Antibody Fv designs against a helix-turn-helix domain protein

Target sequence: MGGNAYTDGLNYDLIKKAVHGEKDALEEILRVYEPFHNALVTREVIGPDGKIHKEIDEDKKIQVQMHLLEVIQTKWRELI

Starting Fv, heavy chain (HC) and light chain (LC): VH: EVQLLESGGDLIQPGGSLRLSCAASGVTLSNYPMSWVRQAPGKGLEWVSIIYFRGRTRYADSVKGRFTISRDNSKNTLYLQMHSLRAEDTAVYYCARLTNLFTFDVWGKGTTVTVSS VL: DIVMTQSPSFLSASVGDRVTITCRASQGIGYDLAWYQQKPGKAPKLLIQAIKVLHSGVPSRFSGSGSGTEFTLTISSLQPEDFATYYCQQGEGLPYTFGQGTKVEIK

Modelled complex:
Amino acid sequence: MGGNAYTDGLNYDLIKKAVHGEKDALEEILRVYEPFHNALVTREVIGPDGKIHKEIDEDKKIQVQMHLLEVIQTKWRELI
Amino acid sequence: EVQLLESGGDLIQPGGSLRLSCAASGVTLSNYPMSWVRQAPGKGLEWVSIIYFRGRTRYADSVKGRFTISRDNSKNTLYLQMHSLRAEDTAVYYCARLTNLFTFDVWGKGTTVTVSS
Amino acid sequence: DIVMTQSPSFLSASVGDRVTITCRASQGIGYDLAWYQQKPGKAPKLLIQAIKVLHSGVPSRFSGSGSGTEFTLTISSLQPEDFATYYCQQGEGLPYTFGQGTKVEIK
């Protein structure tokens, strides 16, 4: 089944609350987006064992999360 | 399982009218923005129209004033009412669900509209 | 309107080849870049969203990269089922626009 978990977790009521700045709604959207943000900010690094490892760039993760919060208050207003 | 099934495509003369339908199962259409996207023979994809959660609509410039997107929540069905059809409206018409990443993650099979004199 | 330009328009390759398709936007589109696969007579199928995030069920041989105005789709080892036309799409703003497509054929 090829469902999109990011879409399935966000309904009109949640989006409306988030656009109006409700804290619980914003936190829920950040939780829903976290796997997506992790995928966006994953990089490959060579570990001490000489092999390629994947790691999350935590500074960039904060940046994309803050960007989402801004987008919710701007671009997402058009959805409601 | 989300499924979208379009119908209503036909062969029609220029200036004619058609209404396309998109029946949905496994999803409540009013919980998602829904779009029509078309593809002319041998050509690429062109976004046509969108209806948002509360029923606000937007249209591509090429169809404004001629096409109307609508939704019947009791039938869980999306519509595209087309008027003043032109040869350049000839295409396969898909209904598609817009995600909150502004991508189309579920598509119907398409219905073919042919406008020919 | 944001114009999306793909290159190449046509590509002939063998099974096992690494295939790269490029998409250029006429202005910055942030993270709002998707890739679709379409086989003859079928609807498009979402492959990648947000530049590089694979849609559910998409094989790991597909990958995306890029930023700003230039983006790539890579198939690391082309399989027989990968013959299709590939489209990029921007979701930054209306009208949502697609590249003109890249047809991948077997050699």

The site was mostly helical. It included a nonpolar patch around Tyr12, Ile15, Trp76 and Leu79, another around Tyr33, Phe36 and Leu40, the charged Lys75 and Glu78, and the N-terminal loop. Binder residues carry HC or LC and are numbered sequentially along each chain, while unprefixed residues belong to the target. All structures and outcomes here were computed, and no binding was measured in an experiment. Each design was made from, and compared with, the best one so far, called the baseline.

Design 1. HC Leu101→Asp, in CDR-H3, was predicted to be harmful. The leucine had packed against Tyr6, Tyr33 and Phe36. Aspartate hydrogen-bonded to both tyrosines but lost Phe36, and the new bonds probably did not repay the cost of placing a charge among aromatic rings.

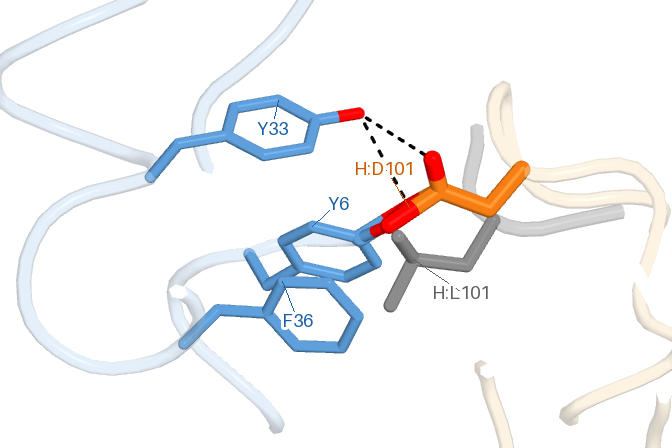
HC Leu101→Asp beside Tyr6, Tyr33 and Phe36, with the old side chain in gray, the new one in orange and target residues in blue. Here and below, any dashes link polar atoms that lie close in one sampled model; the discussion ignores those that don't recur across predictions.

Design 2. HC Thr99→Val in CDR-H3 and LC Ser56→Asp in CDR-L2 were together predicted to be very harmful. The old side chains had rested on Thr7 and Gly2, respectively, in the N-terminal loop. The mutations removed a hydroxyl at one position and added a charge at the other, but the complex could not be modelled reliably, and neither could be blamed alone.

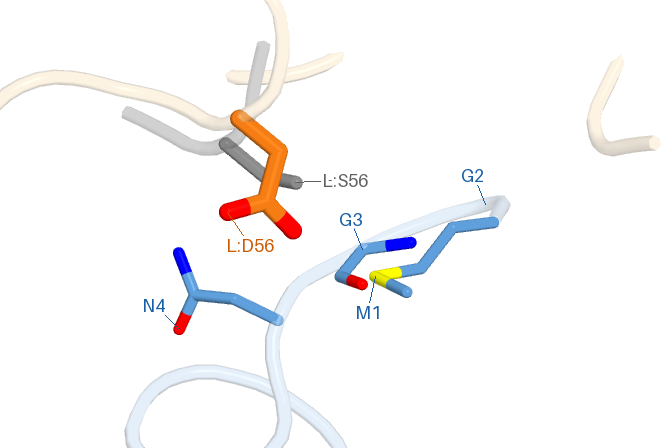
LC Ser56→Asp with Met1, Gly2, Gly3 and Asn4.

Design 3. LC Gly30→Asp, in CDR-L1, was predicted to be harmless. Glycine had made no consistent contact, whereas aspartate lay against His67. The added contact brought no clear benefit, and the mutation was not kept.

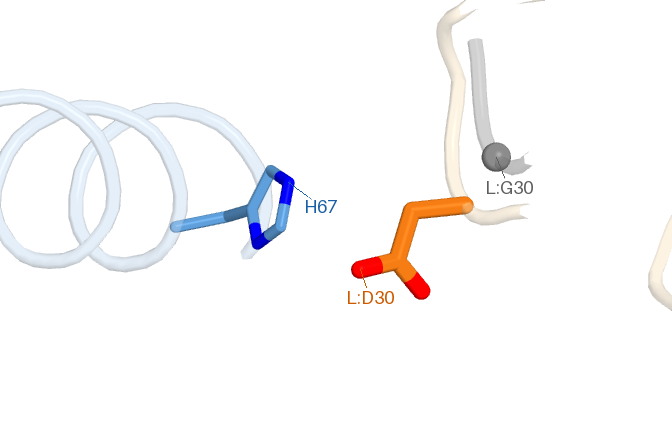
LC Gly30→Asp next to His67.

Design 4. HC Arg54→Phe, in CDR-H2, was predicted to be very harmful. Arginine had packed on Tyr12 and hydrogen-bonded to it, although it sat near the like charge of Lys16. Phenylalanine removed that possible repulsion but could not form the bond. A long polar side chain may have suited this spot better, though the mutant's placement was too uncertain to tell.

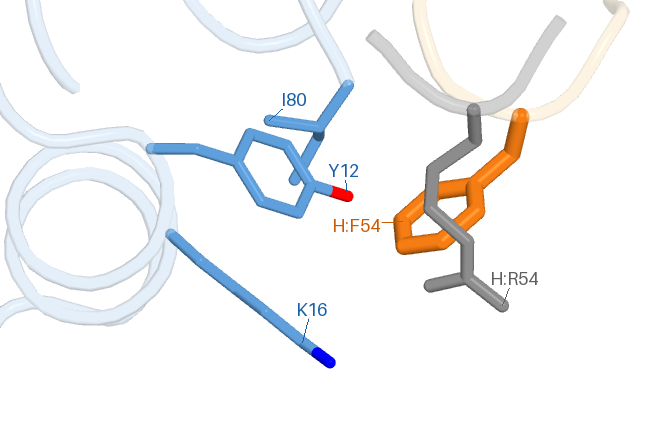
HC Arg54→Phe with Tyr12, Lys16 and Ile80.

Design 5. HC Arg56→His, also in CDR-H2, was predicted to be harmful. Arginine had lain along Glu78 and hydrogen-bonded to its backbone. No dependable binding mode emerged for the histidine, which was shorter, largely uncharged and presumably a poorer partner for that acidic residue.

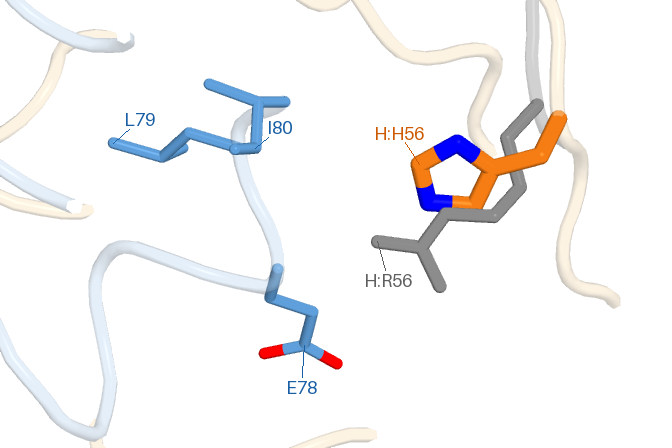
HC Arg56→His near Glu78, Leu79 and Ile80.

Design 6. For LC Tyr31→Leu, in CDR-L1, the predicted effect was neutral. The ring had covered Leu40, Val64 and His67, while leucine only grazed Leu40 and His67. This suggested that close packing here contributed little, but with nothing gained, the tyrosine stayed.

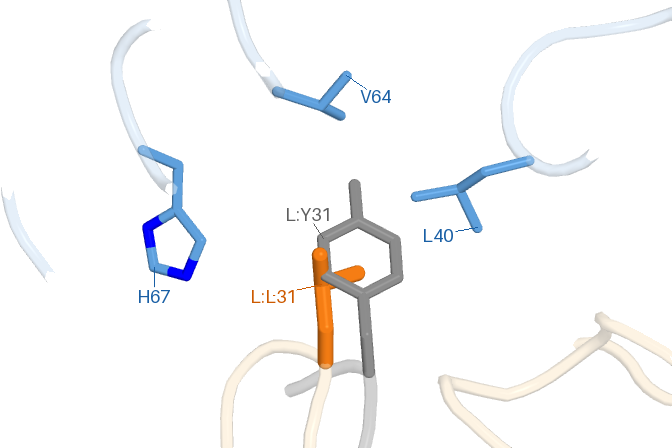
LC Tyr31→Leu with Leu40, Val64 and His67.

Design 7. HC Pro33→Arg, in CDR-H1, was predicted to be severely harmful. Proline had only brushed Leu79, and the mutant gave no trustworthy model. A long, charged side chain may have crowded this nonpolar spot, or the loop may have needed proline's rigidity.

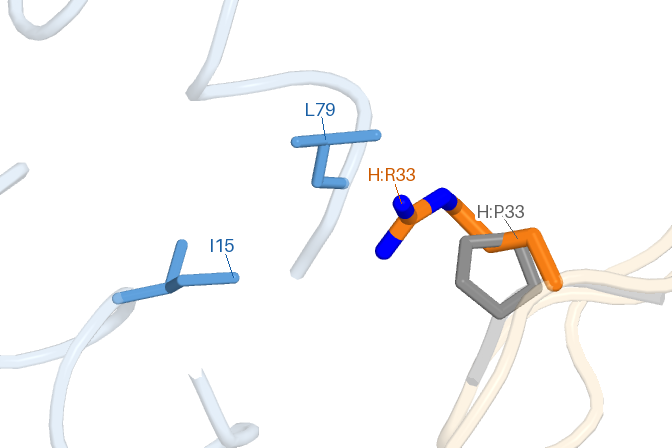
HC Pro33→Arg near Ile15 and Leu79.

Design 8. LC Glu92→Tyr, in CDR-L3, was predicted to be harmful. Both residues hydrogen-bonded to Lys75 through their backbone, so the contacts did not explain the result. One possibility was the loss of a negative charge near the lysine.

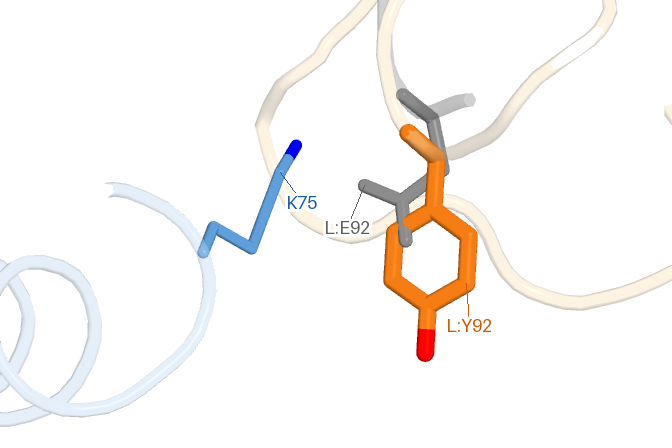
LC Glu92→Tyr beside Lys75.

Design 9. LC His55→Gln, in CDR-L2, was predicted to be harmless. Histidine had lightly touched Gly2, Gly3 and Asn4, and glutamine made no lasting contact. Elsewhere, HC Arg56 stopped packing on Glu78 and HC Leu101 on Tyr6. These contacts seemed to matter little, and the baseline was unchanged.

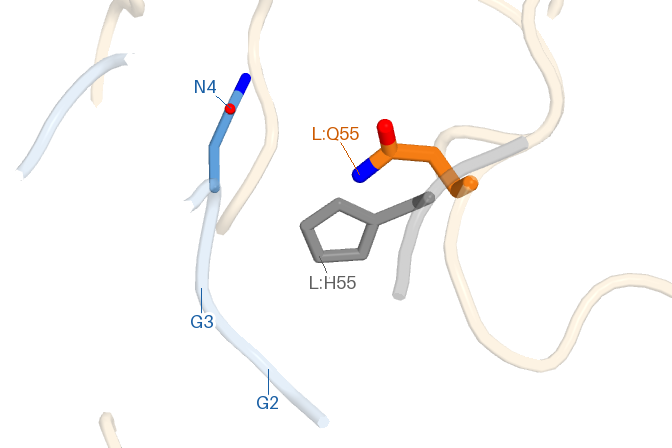
LC His55→Gln with Gly2, Gly3 and Asn4.

Design 10. LC Val53→Ala, in CDR-L2, was also predicted to make little difference. The smaller side chain kept Phe36 but lost Ala39. Elsewhere, HC Asn31 gained a backbone bond with Tyr12, HC Arg54 reached Ile80, and HC Thr99 moved from Thr7 to Gly9, while HC Leu101 lost Phe36 and LC Tyr31 lost Val64. Gains and losses may have cancelled, and the valine was retained.

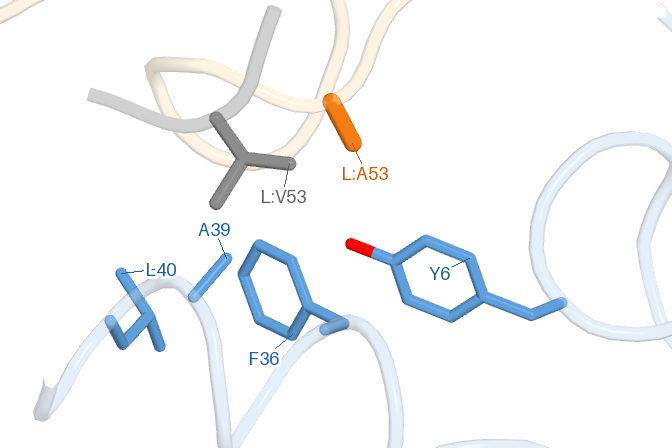
LC Val53→Ala with Tyr6, Phe36, Ala39 and Leu40.

Design 11. The combination of HC Phe102→Trp in CDR-H3 and LC Glu92→Trp was predicted to be harmful. The phenylalanine had nestled against Lys75, Trp76 and Leu79, and the glutamate's backbone had bonded to Lys75. Neither tryptophan could be placed with confidence. Crowding was plausible, but so was the loss of charge suspected in design 8.

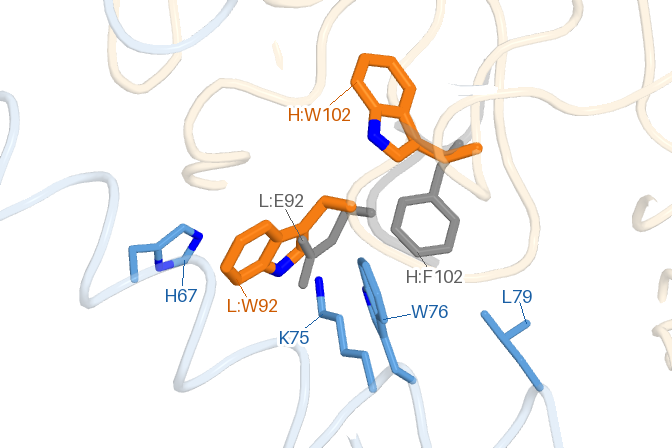
LC Glu92→Trp and HC Phe102→Trp with His67, Lys75, Trp76 and Leu79.

Design 12. HC Tyr52→Arg in CDR-H2, together with HC Phe102→Tyr, was predicted to be very harmful. Both original rings had packed on Leu79, and the mutant's position on the target was unresolved. Adding a charge and a hydroxyl around this leucine may have spoiled a nonpolar fit, although the two effects could not be separated.

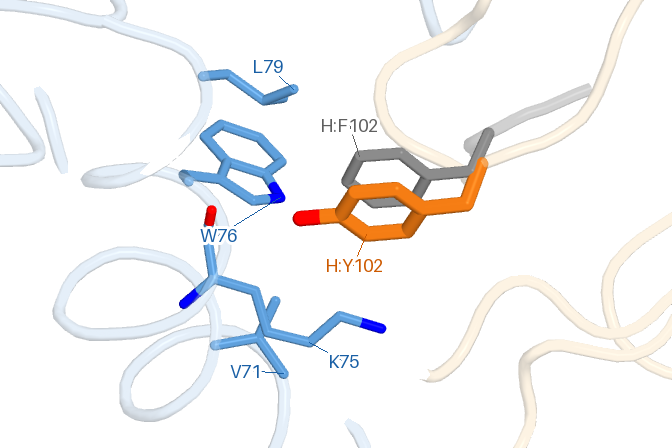
HC Phe102→Tyr with Val71, Lys75, Trp76 and Leu79.

Design 13. HC Tyr32→Trp, in CDR-H1, was predicted to be harmless. Tyrosine had skimmed Thr7 and Asp8, while the larger ring packed on Thr7 and Leu10. Extra contact with this loop gave no clear advantage, so the starting Fv remained the baseline.

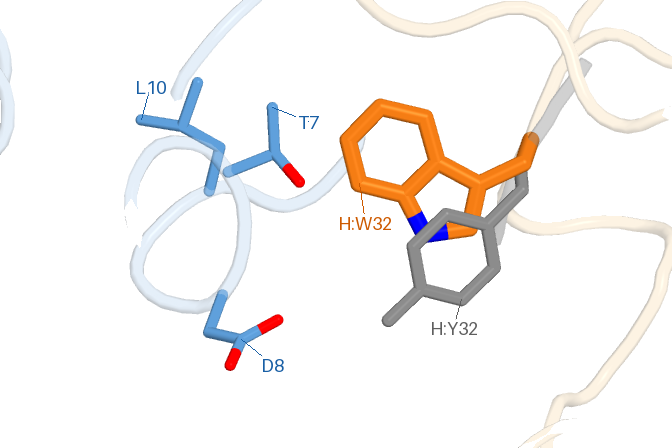
HC Tyr32→Trp near Thr7, Asp8 and Leu10.

Design 14. HC Leu101→Asn was predicted to be helpful. Asparagine gave up Tyr6 but stayed against Tyr33 and Phe36, and it hydrogen-bonded to Tyr33 as HC Asn100 lost its own bond to that residue. HC Arg56 gained a salt bridge with Glu78, and the framework residue LC Gln49 met Phe36. Set beside design 1, this suggested that the position welcomed a hydrogen-bonding group provided it was uncharged. This design became the baseline.

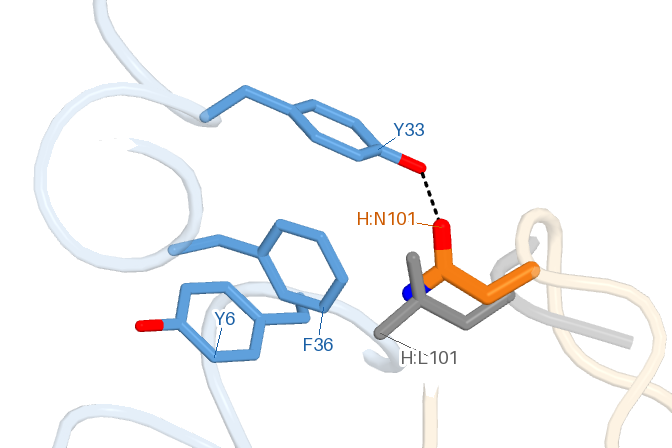
HC Leu101→Asn with Tyr6, Tyr33 and Phe36.

Design 15. HC Tyr52→Phe and HC Phe53→Tyr, both in CDR-H2, were jointly predicted to be helpful. HC Phe52 kept Leu79 but let go of Glu78. HC Tyr53 retained the packing on Tyr12, Ile15 and Leu79 and a backbone bond with Leu79, and also reached Ile80. HC Pro33 settled onto Leu79, HC Asn100 formed a backbone hydrogen bond to Trp76, and LC His55 met Asn4. Closer packing may have outweighed the loss of the salt bridges from HC Arg56 and HC Arg58 to Glu78. Both mutations entered the baseline, with neither tested alone.

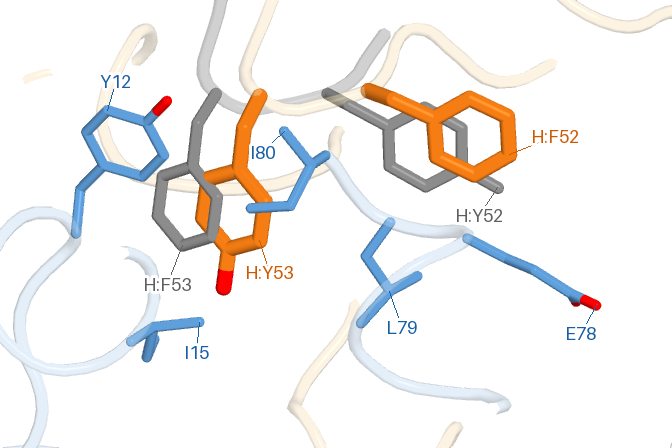
HC Phe53→Tyr and HC Tyr52→Phe with Tyr12, Ile15, Glu78, Leu79 and Ile80.

Design 16. HC Phe52→Tyr, a reversion, and HC Asn100→Leu in CDR-H3 were together predicted to be helpful. The restored tyrosine stayed on Leu79, packed on Glu78 and hydrogen-bonded to it, and HC Arg58 regained its salt bridge. Leucine kept the asparagine's contacts with Leu10 and Trp76, including the backbone bond, and added Ile15. Meanwhile HC Tyr53 lost Ile15, HC Arg54 lost Ile80, and LC His55 lost Asn4. Either better nonpolar filling or the bonds to Glu78 could have explained the gain, and both mutations were kept.

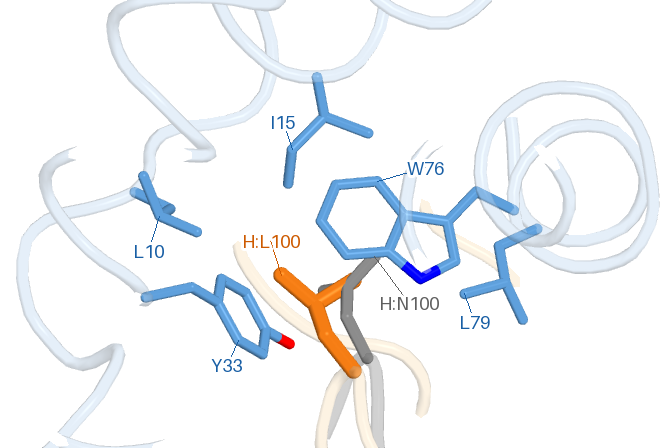
HC Asn100→Leu with Leu10, Ile15, Tyr33, Trp76 and Leu79.

Design 16 was the best overall, predicted to be far better than the start and with a confidently modelled interface. Its net mutations were HC Phe53→Tyr, HC Asn100→Leu and HC Leu101→Asn.

Final sequence: VH: EVQLLESGGDLIQPGGSLRLSCAASGVTLSNYPMSWVRQAPGKGLEWVSIIYYRGRTRYADSVKGRFTISRDNSKNTLYLQMHSLRAEDTAVYYCARLTLNFTFDVWGKGTTVTVSS VL: DIVMTQSPSFLSASVGDRVTITCRASQGIGYDLAWYQQKPGKAPKLLIQAIKVLHSGVPSRFSGSGSGTEFTLTISSLQPEDFATYYCQQGEGLPYTFGQGTKVEIK

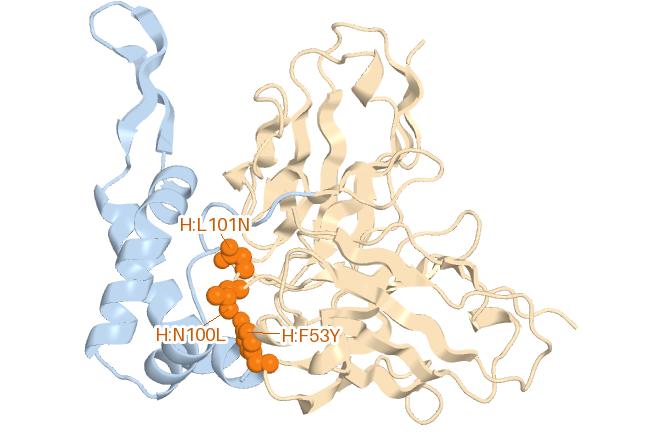
The final complex, with the target in pale blue, the binder in pale orange and side chains that differ from the start as orange spheres.

Overall, the predictions favored a nonpolar core built from the heavy chain. The best design surrounded Leu79 with HC Pro33 and rings at HC 52, 53 and 102, and set leucine at HC 100 against Leu10, Ile15 and Trp76. At HC 101, a neutral amide suited Tyr33 and Phe36. Around this core, the favored arrangement had HC Arg54 on Tyr12, HC Tyr52, Arg56 and Arg58 on Glu78, and LC Asp32, LC Glu92 and the CDR-L3 backbone on Lys75. LC 30, 31, 53 and 55 and HC 32 tolerated the substitutions tried, without predicted gain.

The predictions argued against a charge at HC 33 or 101, phenylalanine or histidine in place of the arginines at HC 54 and 56 respectively, and an aromatic ring at LC 92. Arginine at HC 52, larger rings at HC 102, valine at HC 99 and aspartate at LC 56 were also disfavored, though only as members of pairs.